# Reading a nanobody interface on a RusA-like endonuclease

The target is the Holliday junction resolvase RusA-like endonuclease from Alphaproteobacteria: MTSIHITVPGTPQGKGRARFGNGRTYTPAKTVAYEGLIALAAEQAMGACEKLEGPVFLTITATFDIPKSRAKKVAKTMVNGIAWHTAKPDGDNILKAVGDGLNGIVWKDDSQVAFSKCMKMYGEKPGLDILVEVLP

The starting nanobody, numbered straight through from its first residue: QVKLEESGGGLVQAGGSLRLSCAASGRTFGELMTGWFRQTPGKERELVAAISWDGGTTHYADSVKGRFTISRDNAKSTVYLQMNSLKPEDTAVYYCAAVNLGTKEFYWGPGTQVTVSS

Backbone model:
């Protein structure tokens, strides 16, 4: 099974809502910049590997810093040593940002993503851990 | 077509500073997401810092946060990496990289050696 592991530093972001201006729709600059960071990380992870063919599984672990105001609450609600993140950004928006950042680099077409999941949690090192696996 | 060329590398004592420059040739520099990678022999390249096409958003690896600063001057088609408080573990070949987000085309410079002596 071929797999690619991509690490993206910094607080995870979700795909921002498209905006309308000057007679056209556009993606906010911050969203495009985050997709660019994902693209750079993906290029690093791919190395000399050719784009993946066939169906893929996409697994994202999004790790967020614990806000000081929530430290006690987060500690009390941990489950099996994991502090789950249940605030914005939404997991589906993170999936969208990652998919757009990887498209054309890790795979040719987003339709190849046959299964995807996003887990959001608190931790000490904010970032994305992205695993892409080729299905048999 | 975009060509990237790094400069400013060299030998420096620990605690010192260097400023790397990445000059781009080509008319689309202002559309590119750019960054710096580094690589030591036998290890994978590491993303060190990245900056958006307009300079409005920057990102840093934890290992360099607070010591390195990425910047760009679109009028000069140049990206910079100011490296302060250098450590021997910063020794690596540093590569300038860029990606066009619309086409997903990547461009790489040939790299510049940075060596930090103790």
């Amino acid at each position: 099974m071929t797999s690619i592991h991509i690490t993206v530093p910094g607080t995870p972001q979700g795909k921002g809502r498209a905006r309308f201006g000057n007679g056209r729709t556009y993606t906010p600059a911050k969203t495009v910049a985050y997709e660019g960071l994902i693209a750079l990380a993906a290029e690093q992870a791919m190395g000399a590997c050719e784009k993946l063919e066939g169906p893929v599984f996409l697994t994202i672990t999004a790790t967020f810093d614990i806000p000081k105001s929530r430290a006690k609450k987060v500690a009390k609600t941990m489950v099996n040593g994991i502090a789950w993140h249940t605030a914005k950004p939404d997991g589906d928006n993170i999936l969208k940002a990652v998919g757009d950042g990887l498209n054309g680099i890790v795979w040719k077409d987003d339709s190849q993503v046959a299964f995807s999941k996003c887990m959001k949690m608190y931790g000490e090192k904010p970032g994305l851990d992205i695993l892409v696996e080729v299905l048999p | 077509q975009v060509k990237l060329e790094e400069s400013g590398g060299g030998l420096v004592q620990a605690g010192g500073s260097l400023r790397l420059s990445c000059a781009a040739s080509g008319r689309t520099f202002g559309e590119l997401m750019t960054g710096w990678f580094r690589q030591t022999p036998g290890k994978e390249r590491e993303l060190v810092a990245a900056i958006s096409w307009d300079g409005g958003t920057t990102h840093y690896a934890d290992s360099v946060k607070g010591r390195f600063t990425i910047s760009r001057d679109n009028a000069k088609s140049t990206v910079y990496l100011q490296m302060n408080s250098l450590k021997p573990e910063d020794t690596a070949v540093y590569y300038c990289a860029a990606v066009n987000l619309g086409t997903k085309e990547f461009y790489w410079g040939p790299g510049t050696q940075v060596t930090v002596s103790s």

The structures and the binding effects described here are all computational predictions, not laboratory measurements.

## CDR1, near target Leu40

The first mutant carries one substitution in CDR1, T34V. Computed binding goes up, and Val34 joins the baseline. The contacts hardly account for it: Thr34 sits at the edge of the target's Leu40, just within reach, and Val34 does the same. What changes is polarity. Valine drops threonine's hydroxyl, which may suit a spot beside a greasy leucine.

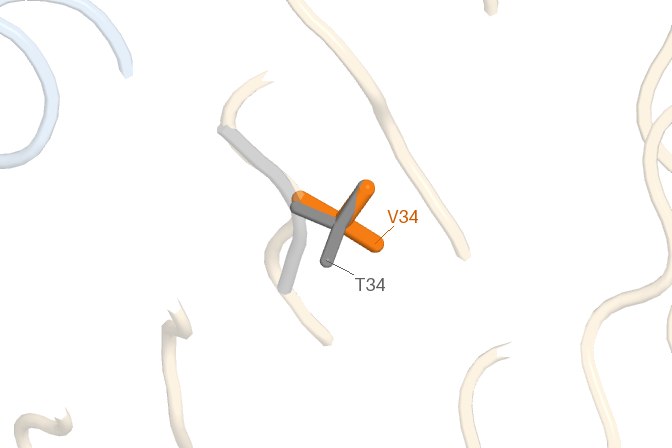
Close-up of T34V, with the old side chain in gray and the new one in orange; no target residue is close enough to be drawn. Here and below, any dashes link polar atoms that lie close in one sampled model; the text goes by what most predictions agree on, which may be fewer bonds.

The next mutant combines three substitutions: G35L in CDR1, T57G in CDR2 and V99D in CDR3. Computed binding goes down, so the baseline stands. The binder also settles in a different pose, which makes a residue-by-residue comparison loose. In the baseline, Gly35 lies near target Leu40, Thr57 rests on Ala33 and Val99 rests on Leu40. In the new pose, Leu35 reaches Val32 and Ala33, Gly57 has no lasting contact, and Asp99 lies against Val32. A charged aspartate against a greasy valine is a plausible cost, but the three changes can't be separated.

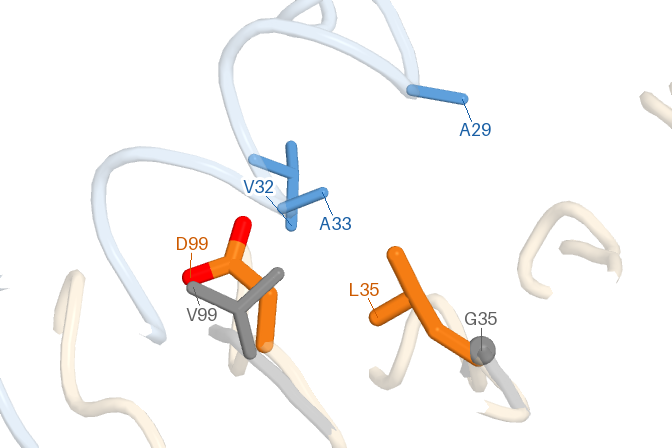
Close-up of G35L and V99D, with the old binder laid onto the new pose, near target Ala29, Val32 and Ala33.

Now position 35 by itself, with G35I. Computed binding goes down by a large margin, and Gly35 stays. The model can't place this mutant reliably, so there are no new contacts to read. Glycine has no side chain, and here it sits close to target Leu40. Isoleucine adds branched bulk, and the likeliest reading is that there is little room for it.

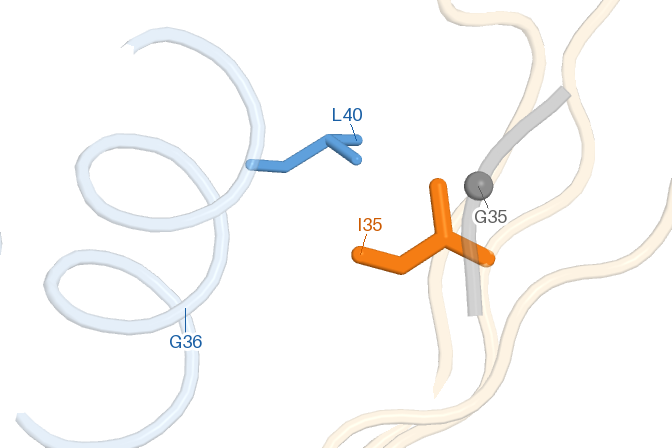
Close-up of G35I, with target Gly36 and Leu40.

Still in CDR1, consider G30S. Computed binding stays level, and the baseline keeps Gly30. Neither glycine nor serine has a lasting contact with the target, so a small hydroxyl here probably meets nothing that would reward or punish it.

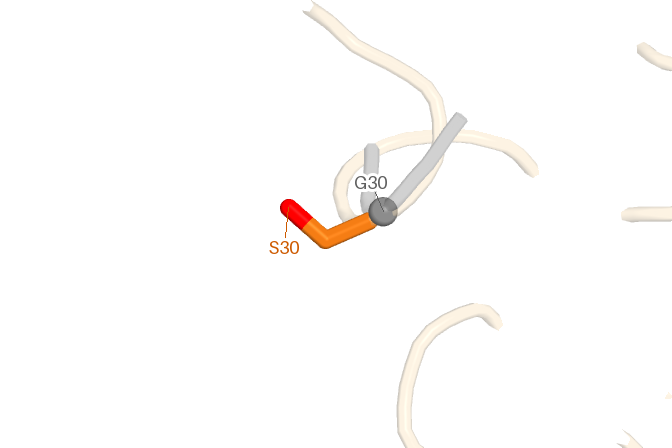
Close-up of G30S; no target residue is close enough to be drawn.

## CDR3, Phe106 and Lys104

Move to the far end of CDR3, where the substitution is F106N. Computed binding goes down sharply, and Phe106 remains. In the baseline this ring covers target Ala39, Leu40, Glu43 and Ile105. Asn106 keeps only Glu43, though it adds a hydrogen bond there. Elsewhere the binder's Leu47 picks up Pro9, while Trp53 lets go of Ala29. The inference is simple: one polar bond doesn't repay the greasy surface that a large aromatic ring was covering.

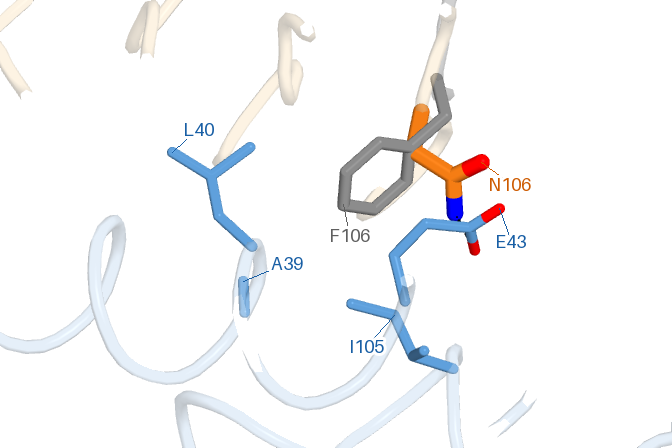
Close-up of F106N, with target Ala39, Leu40, Glu43 and Ile105.

The following mutant has S52M and H59W in CDR2, together with K104D in CDR3. Computed binding goes down a long way, and none of the three is kept. Again the model gives no pose we can trust, so only the old contacts are informative. Ser52 sits at the margin of target Ala33, and His59 lies on Leu37. Lys104 does more: its side chain hydrogen-bonds to the backbone of Asp100 and Asn103, and it also rests on Gly104 and Ile105. Asp104 reverses the charge close to the target's own Asp100, which probably hurts, though the two CDR2 changes may share the blame.

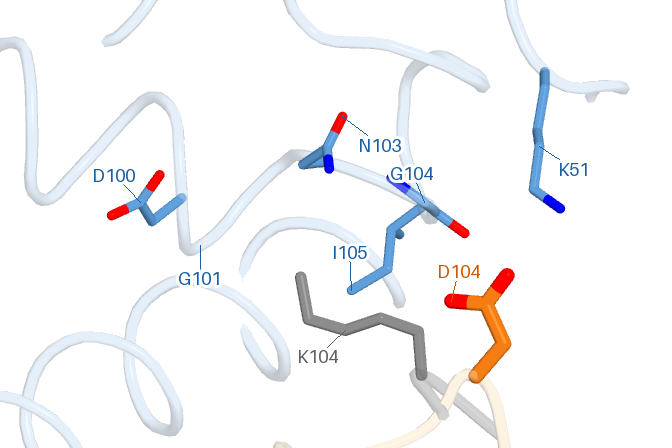
Close-up of K104D, with the variant laid onto the earlier design's pose, near target Lys51, Asp100, Gly101, Asn103, Gly104 and Ile105.

## CDR2, Thr57 and His59

In CDR2, take T57N alone. Computed binding is unchanged, and the baseline keeps Thr57. Thr57 rests on target Ala33, and so does Asn57. Both side chains are modest in size and polar, so it makes sense that one can stand in for the other.

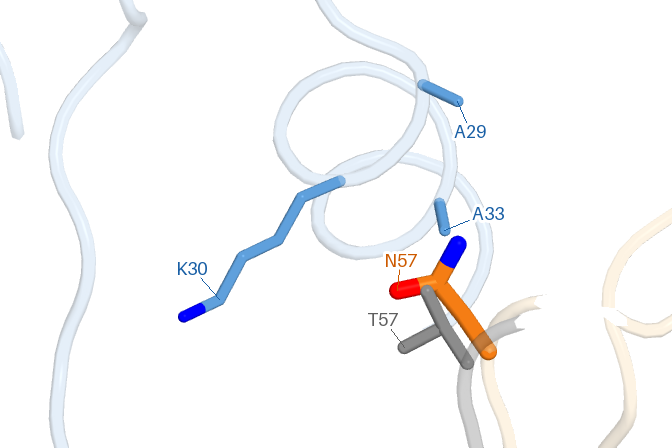
Close-up of T57N, with target Ala29, Lys30 and Ala33.

Two positions along is H59I. Computed binding goes down, and His59 stays in the baseline. The direct contact survives, since Ile59 still lies on target Leu37 as histidine did. The differences are around it. Leu47 gains Pro9 and Leu37, but Met33 loses Leu40, Trp53 loses Ala29 and Lys104 loses Gly104. The binder's Asp62 also ends up close to the target's Asp65, and that pairing of like charges may be part of the cost.

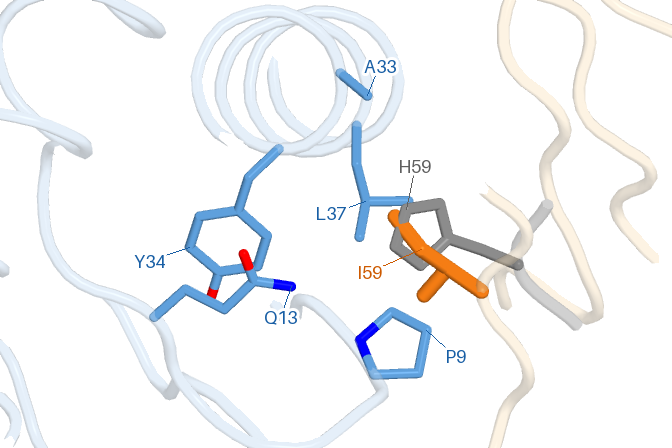
Close-up of H59I, with target Pro9, Gln13, Ala33, Tyr34 and Leu37.

## The greasy middle, Leu101, Met33 and Val99

Back in CDR3, the substitution is L101A. Computed binding holds steady, and Leu101 is retained. Leucine rests on target Val32 and Gly36. The shorter Ala101 only grazes Val32, Glu35 and Gly36. Meanwhile Lys104 picks up contacts with Ala39 and Gly101, which may make up for what the smaller side chain gives away.

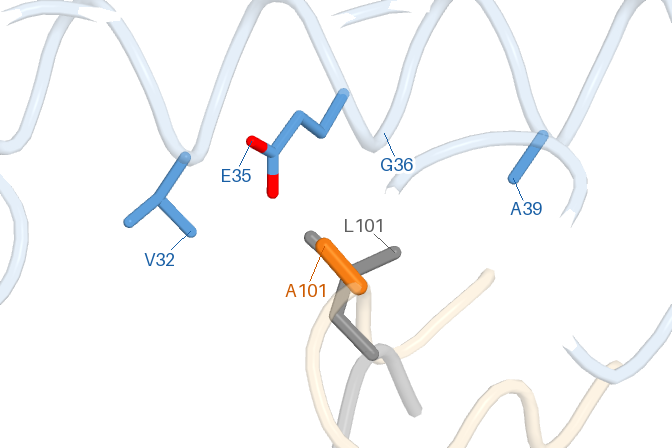
Close-up of L101A, with target Val32, Glu35, Gly36 and Ala39.

Next come three substitutions among greasy residues: M33F and V34M in CDR1, with V99I in CDR3. Computed binding goes down, and the baseline is untouched. Phe33 holds the same four target residues as Met33, namely Ala33, Gly36, Leu37 and Leu40. Met34 stays at the edge of Leu40, as Val34 was. Val99, by contrast, rests firmly on Leu40, while Ile99 makes only marginal contact with Ala39, Leu40 and Ile105. Lys104 also loses Gly104. The looser fit at 99 may contribute, but nothing here isolates it.

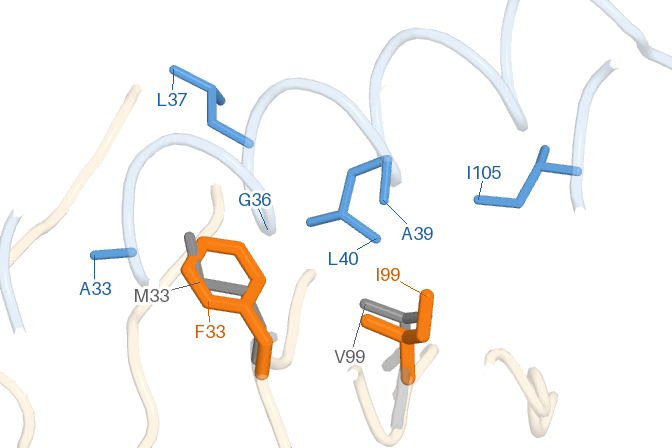
Close-up of M33F and V99I, with target Ala33, Gly36, Leu37, Ala39, Leu40 and Ile105.

## Across all three loops

This mutant places one substitution in each loop: T28G in CDR1, T57N in CDR2 and N100R in CDR3. Computed binding goes up, and all three move into the baseline. Asn57 rests on target Ala33, just as Thr57 did. Positions 28 and 100 have no lasting contact before or after. Leu47 gains Pro9 and Leu37, while Lys104 gives up Gly104. Since T57N alone left computed binding level, the gain probably depends on Gly28, Arg100 or the combination, and the contacts don't say which.

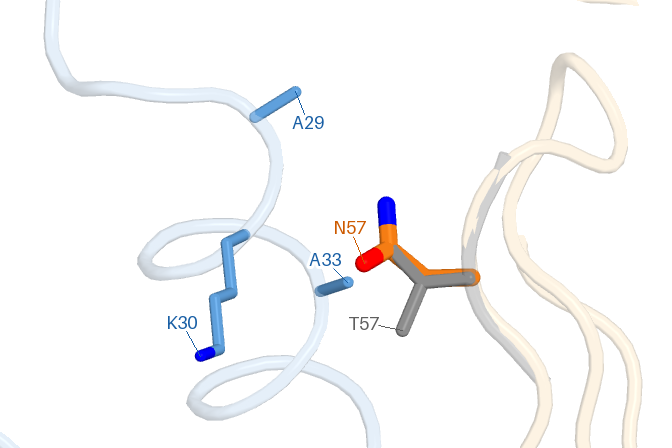
Close-up of T57N, with target Ala29, Lys30 and Ala33.

Another triple follows, with G35Q in CDR1, A50E in CDR2 and F106Y in CDR3. Computed binding goes down heavily, and the baseline holds. No dependable pose comes out of the model. Beforehand, Gly35 and Ala50 are small residues close to greasy target side chains, Leu40 for both and Leu37 for Ala50 as well. Phe106 covers Ala39, Leu40, Glu43 and Ile105. Placing a larger polar glutamine and a charged glutamate next to those leucines is a likely problem. What Tyr106 contributes stays unknown.

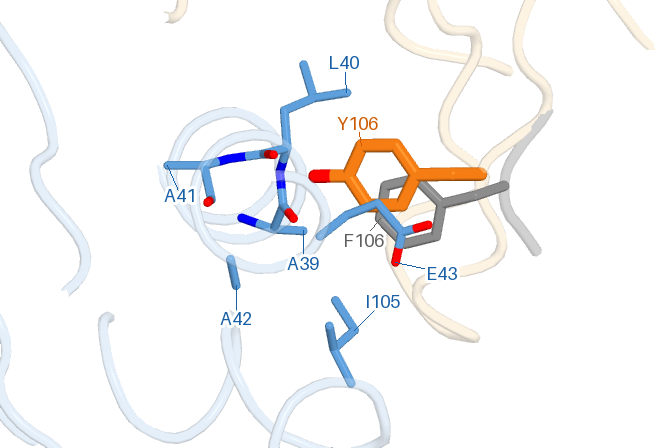
Close-up of F106Y, with the variant laid onto the earlier design's pose, near target Ala39, Leu40, Ala41, Ala42, Glu43 and Ile105.

## CDR3, from Thr103 to Phe106

Now T103V, a single substitution in CDR3. Computed binding goes up, and Val103 enters the baseline. Yet neither threonine nor valine has a lasting contact with the target, and no other contact shifts. The contacts leave this gain unexplained.

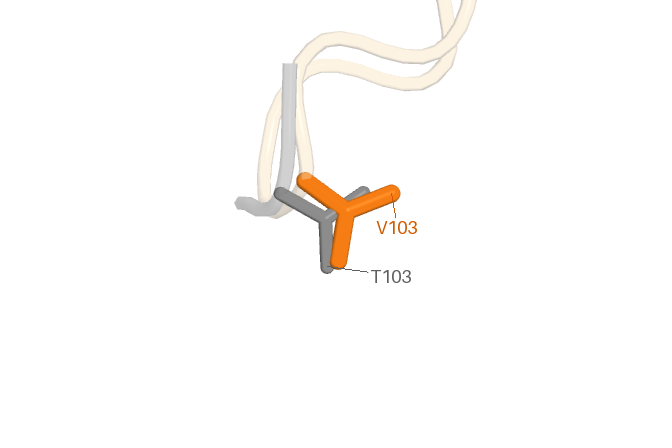
Close-up of T103V; no target residue is close enough to be drawn.

The next mutant joins V34Y in CDR1 to K104R and F106T in CDR3. Computed binding goes down severely, and all three are dropped. Tyr34 stays at the edge of target Leu40. Arg104 forms a salt bridge with Glu35 and keeps a hydrogen bond to the backbone of Asp100, but it loses the lysine's bonds to the backbone of Gly101 and Asn103, and its contact with Ile105. Thr106 hydrogen-bonds to Glu43 while giving up Ala39, Leu40 and Ile105. The binder's Arg45 also moves from Gln44 to a salt bridge with Glu43. So new polar contacts appear as greasy ones vanish, and that trade probably counts against the mutant, as it seemed to with Asn106.

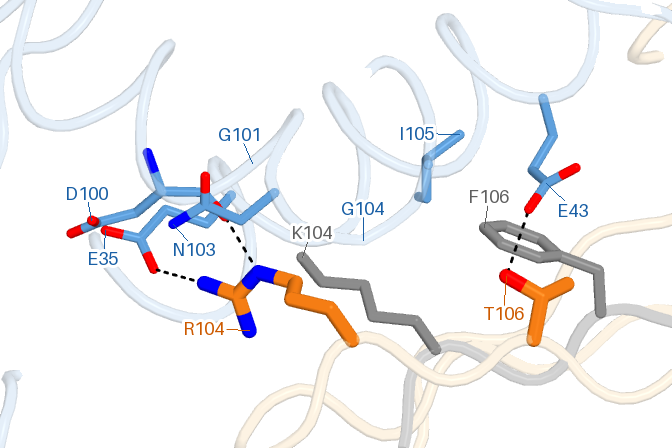
Close-up of K104R and F106T, with target Glu35, Glu43, Asp100, Gly101, Asn103, Gly104 and Ile105.

## Glycines and a glutamate in the loops

G30S returns, this time on the current baseline. Computed binding stays flat, and Gly30 is kept. Position 30 still has no lasting contact, although the binder's Trp108 gains a hydrogen bond to target Glu43. That extra bond apparently adds little.

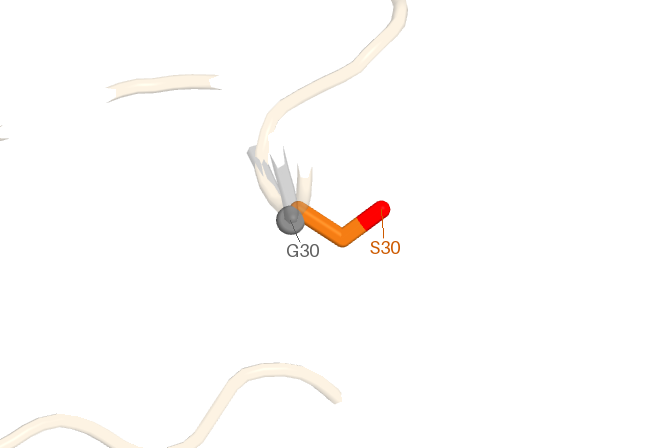
Close-up of G30S; no target residue is close enough to be drawn.

The same G30S then appears with G56D in CDR2 and E105R in CDR3. Computed binding again barely moves, and the baseline is unchanged. None of the three positions has a lasting contact before or after, even though one gains a negative charge and another switches from negative to positive. Trp108 makes its bond to Glu43 here too. Distance from the target probably mutes the charges.

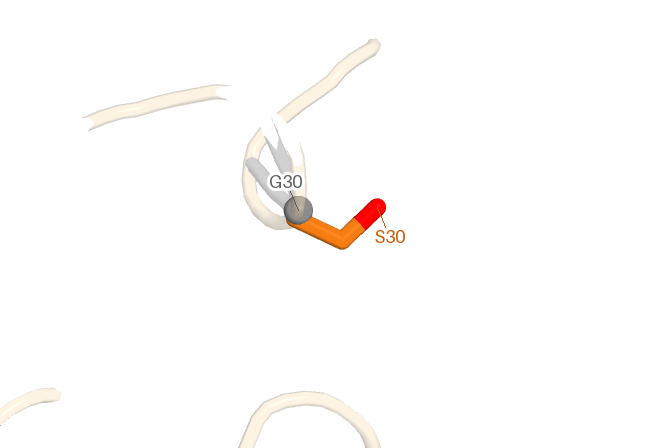
Close-up of G30S; no target residue is close enough to be drawn.

In CDR3, G102S comes next. Computed binding is essentially the same, and Gly102 stays. Neither residue has a lasting contact with the target, and once more Trp108 bonds to Glu43 without a visible benefit.

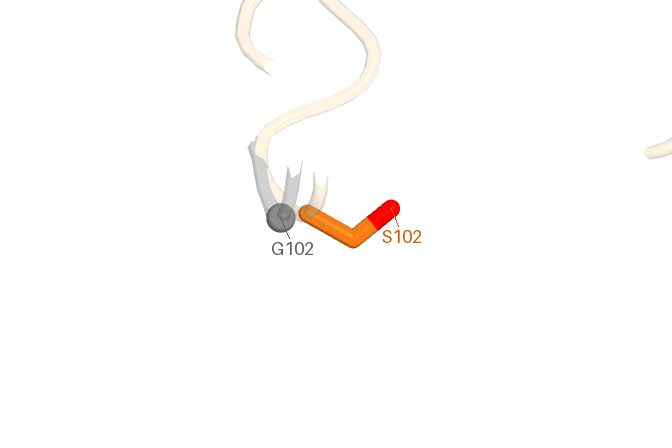
Close-up of G102S; no target residue is close enough to be drawn.

Last is G56D alone. Computed binding does not shift, and the baseline keeps Gly56. As in the triple, Asp56 finds no steady partner on the target, so its charge probably has little to act on.

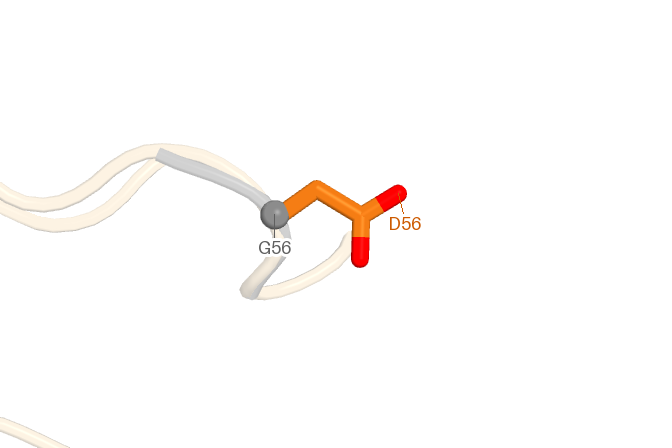
Close-up of G56D; no target residue is close enough to be drawn.

## The assembled complex

The best design overall is therefore the T103V mutant, which carries T28G, T34V, T57N, N100R and T103V. Its computed binding is far above that of the starting nanobody, and its predicted interface is a confident one: QVKLEESGGGLVQAGGSLRLSCAASGRGFGELMVGWFRQTPGKERELVAAISWDGGNTHYADSVKGRFTISRDNAKSTVYLQMNSLKPEDTAVYYCAAVRLGVKEFYWGPGTQVTVSS

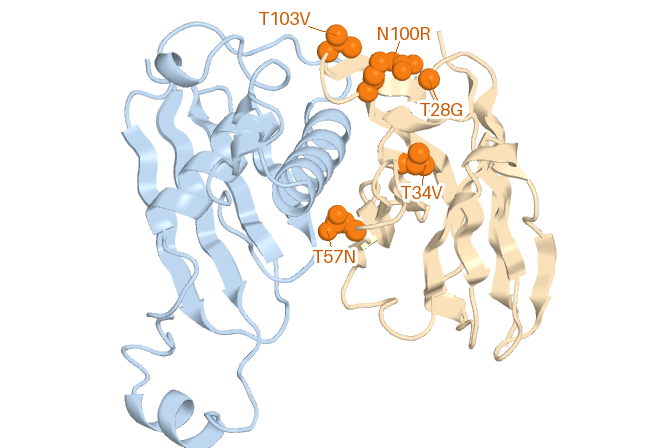
The whole final complex, target in pale blue and binder in pale orange, with the side chains that differ from the start as orange spheres.

## What this target asks of a binder

The predictions favor a greasy core over the target's helical surface. Met33, Trp53 and His59 cover Ala33 and its neighbors, with Leu47 on Pro9 and Leu37, and Val99 on Leu40. At 59, histidine is favored over isoleucine. At 99, a compact greasy residue looks sensible, though its alternatives were only seen in company.

Position 106 wants a large aromatic ring over Ala39, Leu40 and Ile105. Asparagine there is a large predicted loss, even with its bond to Glu43. Position 104 appears to want lysine, reaching the backbone around Asp100 to Asn103. Aspartate and arginine both coincide with large losses, but always alongside other changes.

Keep position 35 as glycine: isoleucine alone is heavily penalized, and leucine and glutamine appear only in mutants that fall. Next to it, valine at 34 is favored over threonine.

Some positions are forgiving. Asparagine works as well as threonine at 57, and alanine matches leucine at 101. Serine at 30 or 102 and aspartate at 56 change little. Still, distance from the target doesn't make a residue irrelevant, because T103V raises computed binding without touching it. The main thing to avoid is trading greasy coverage for a lone polar bond.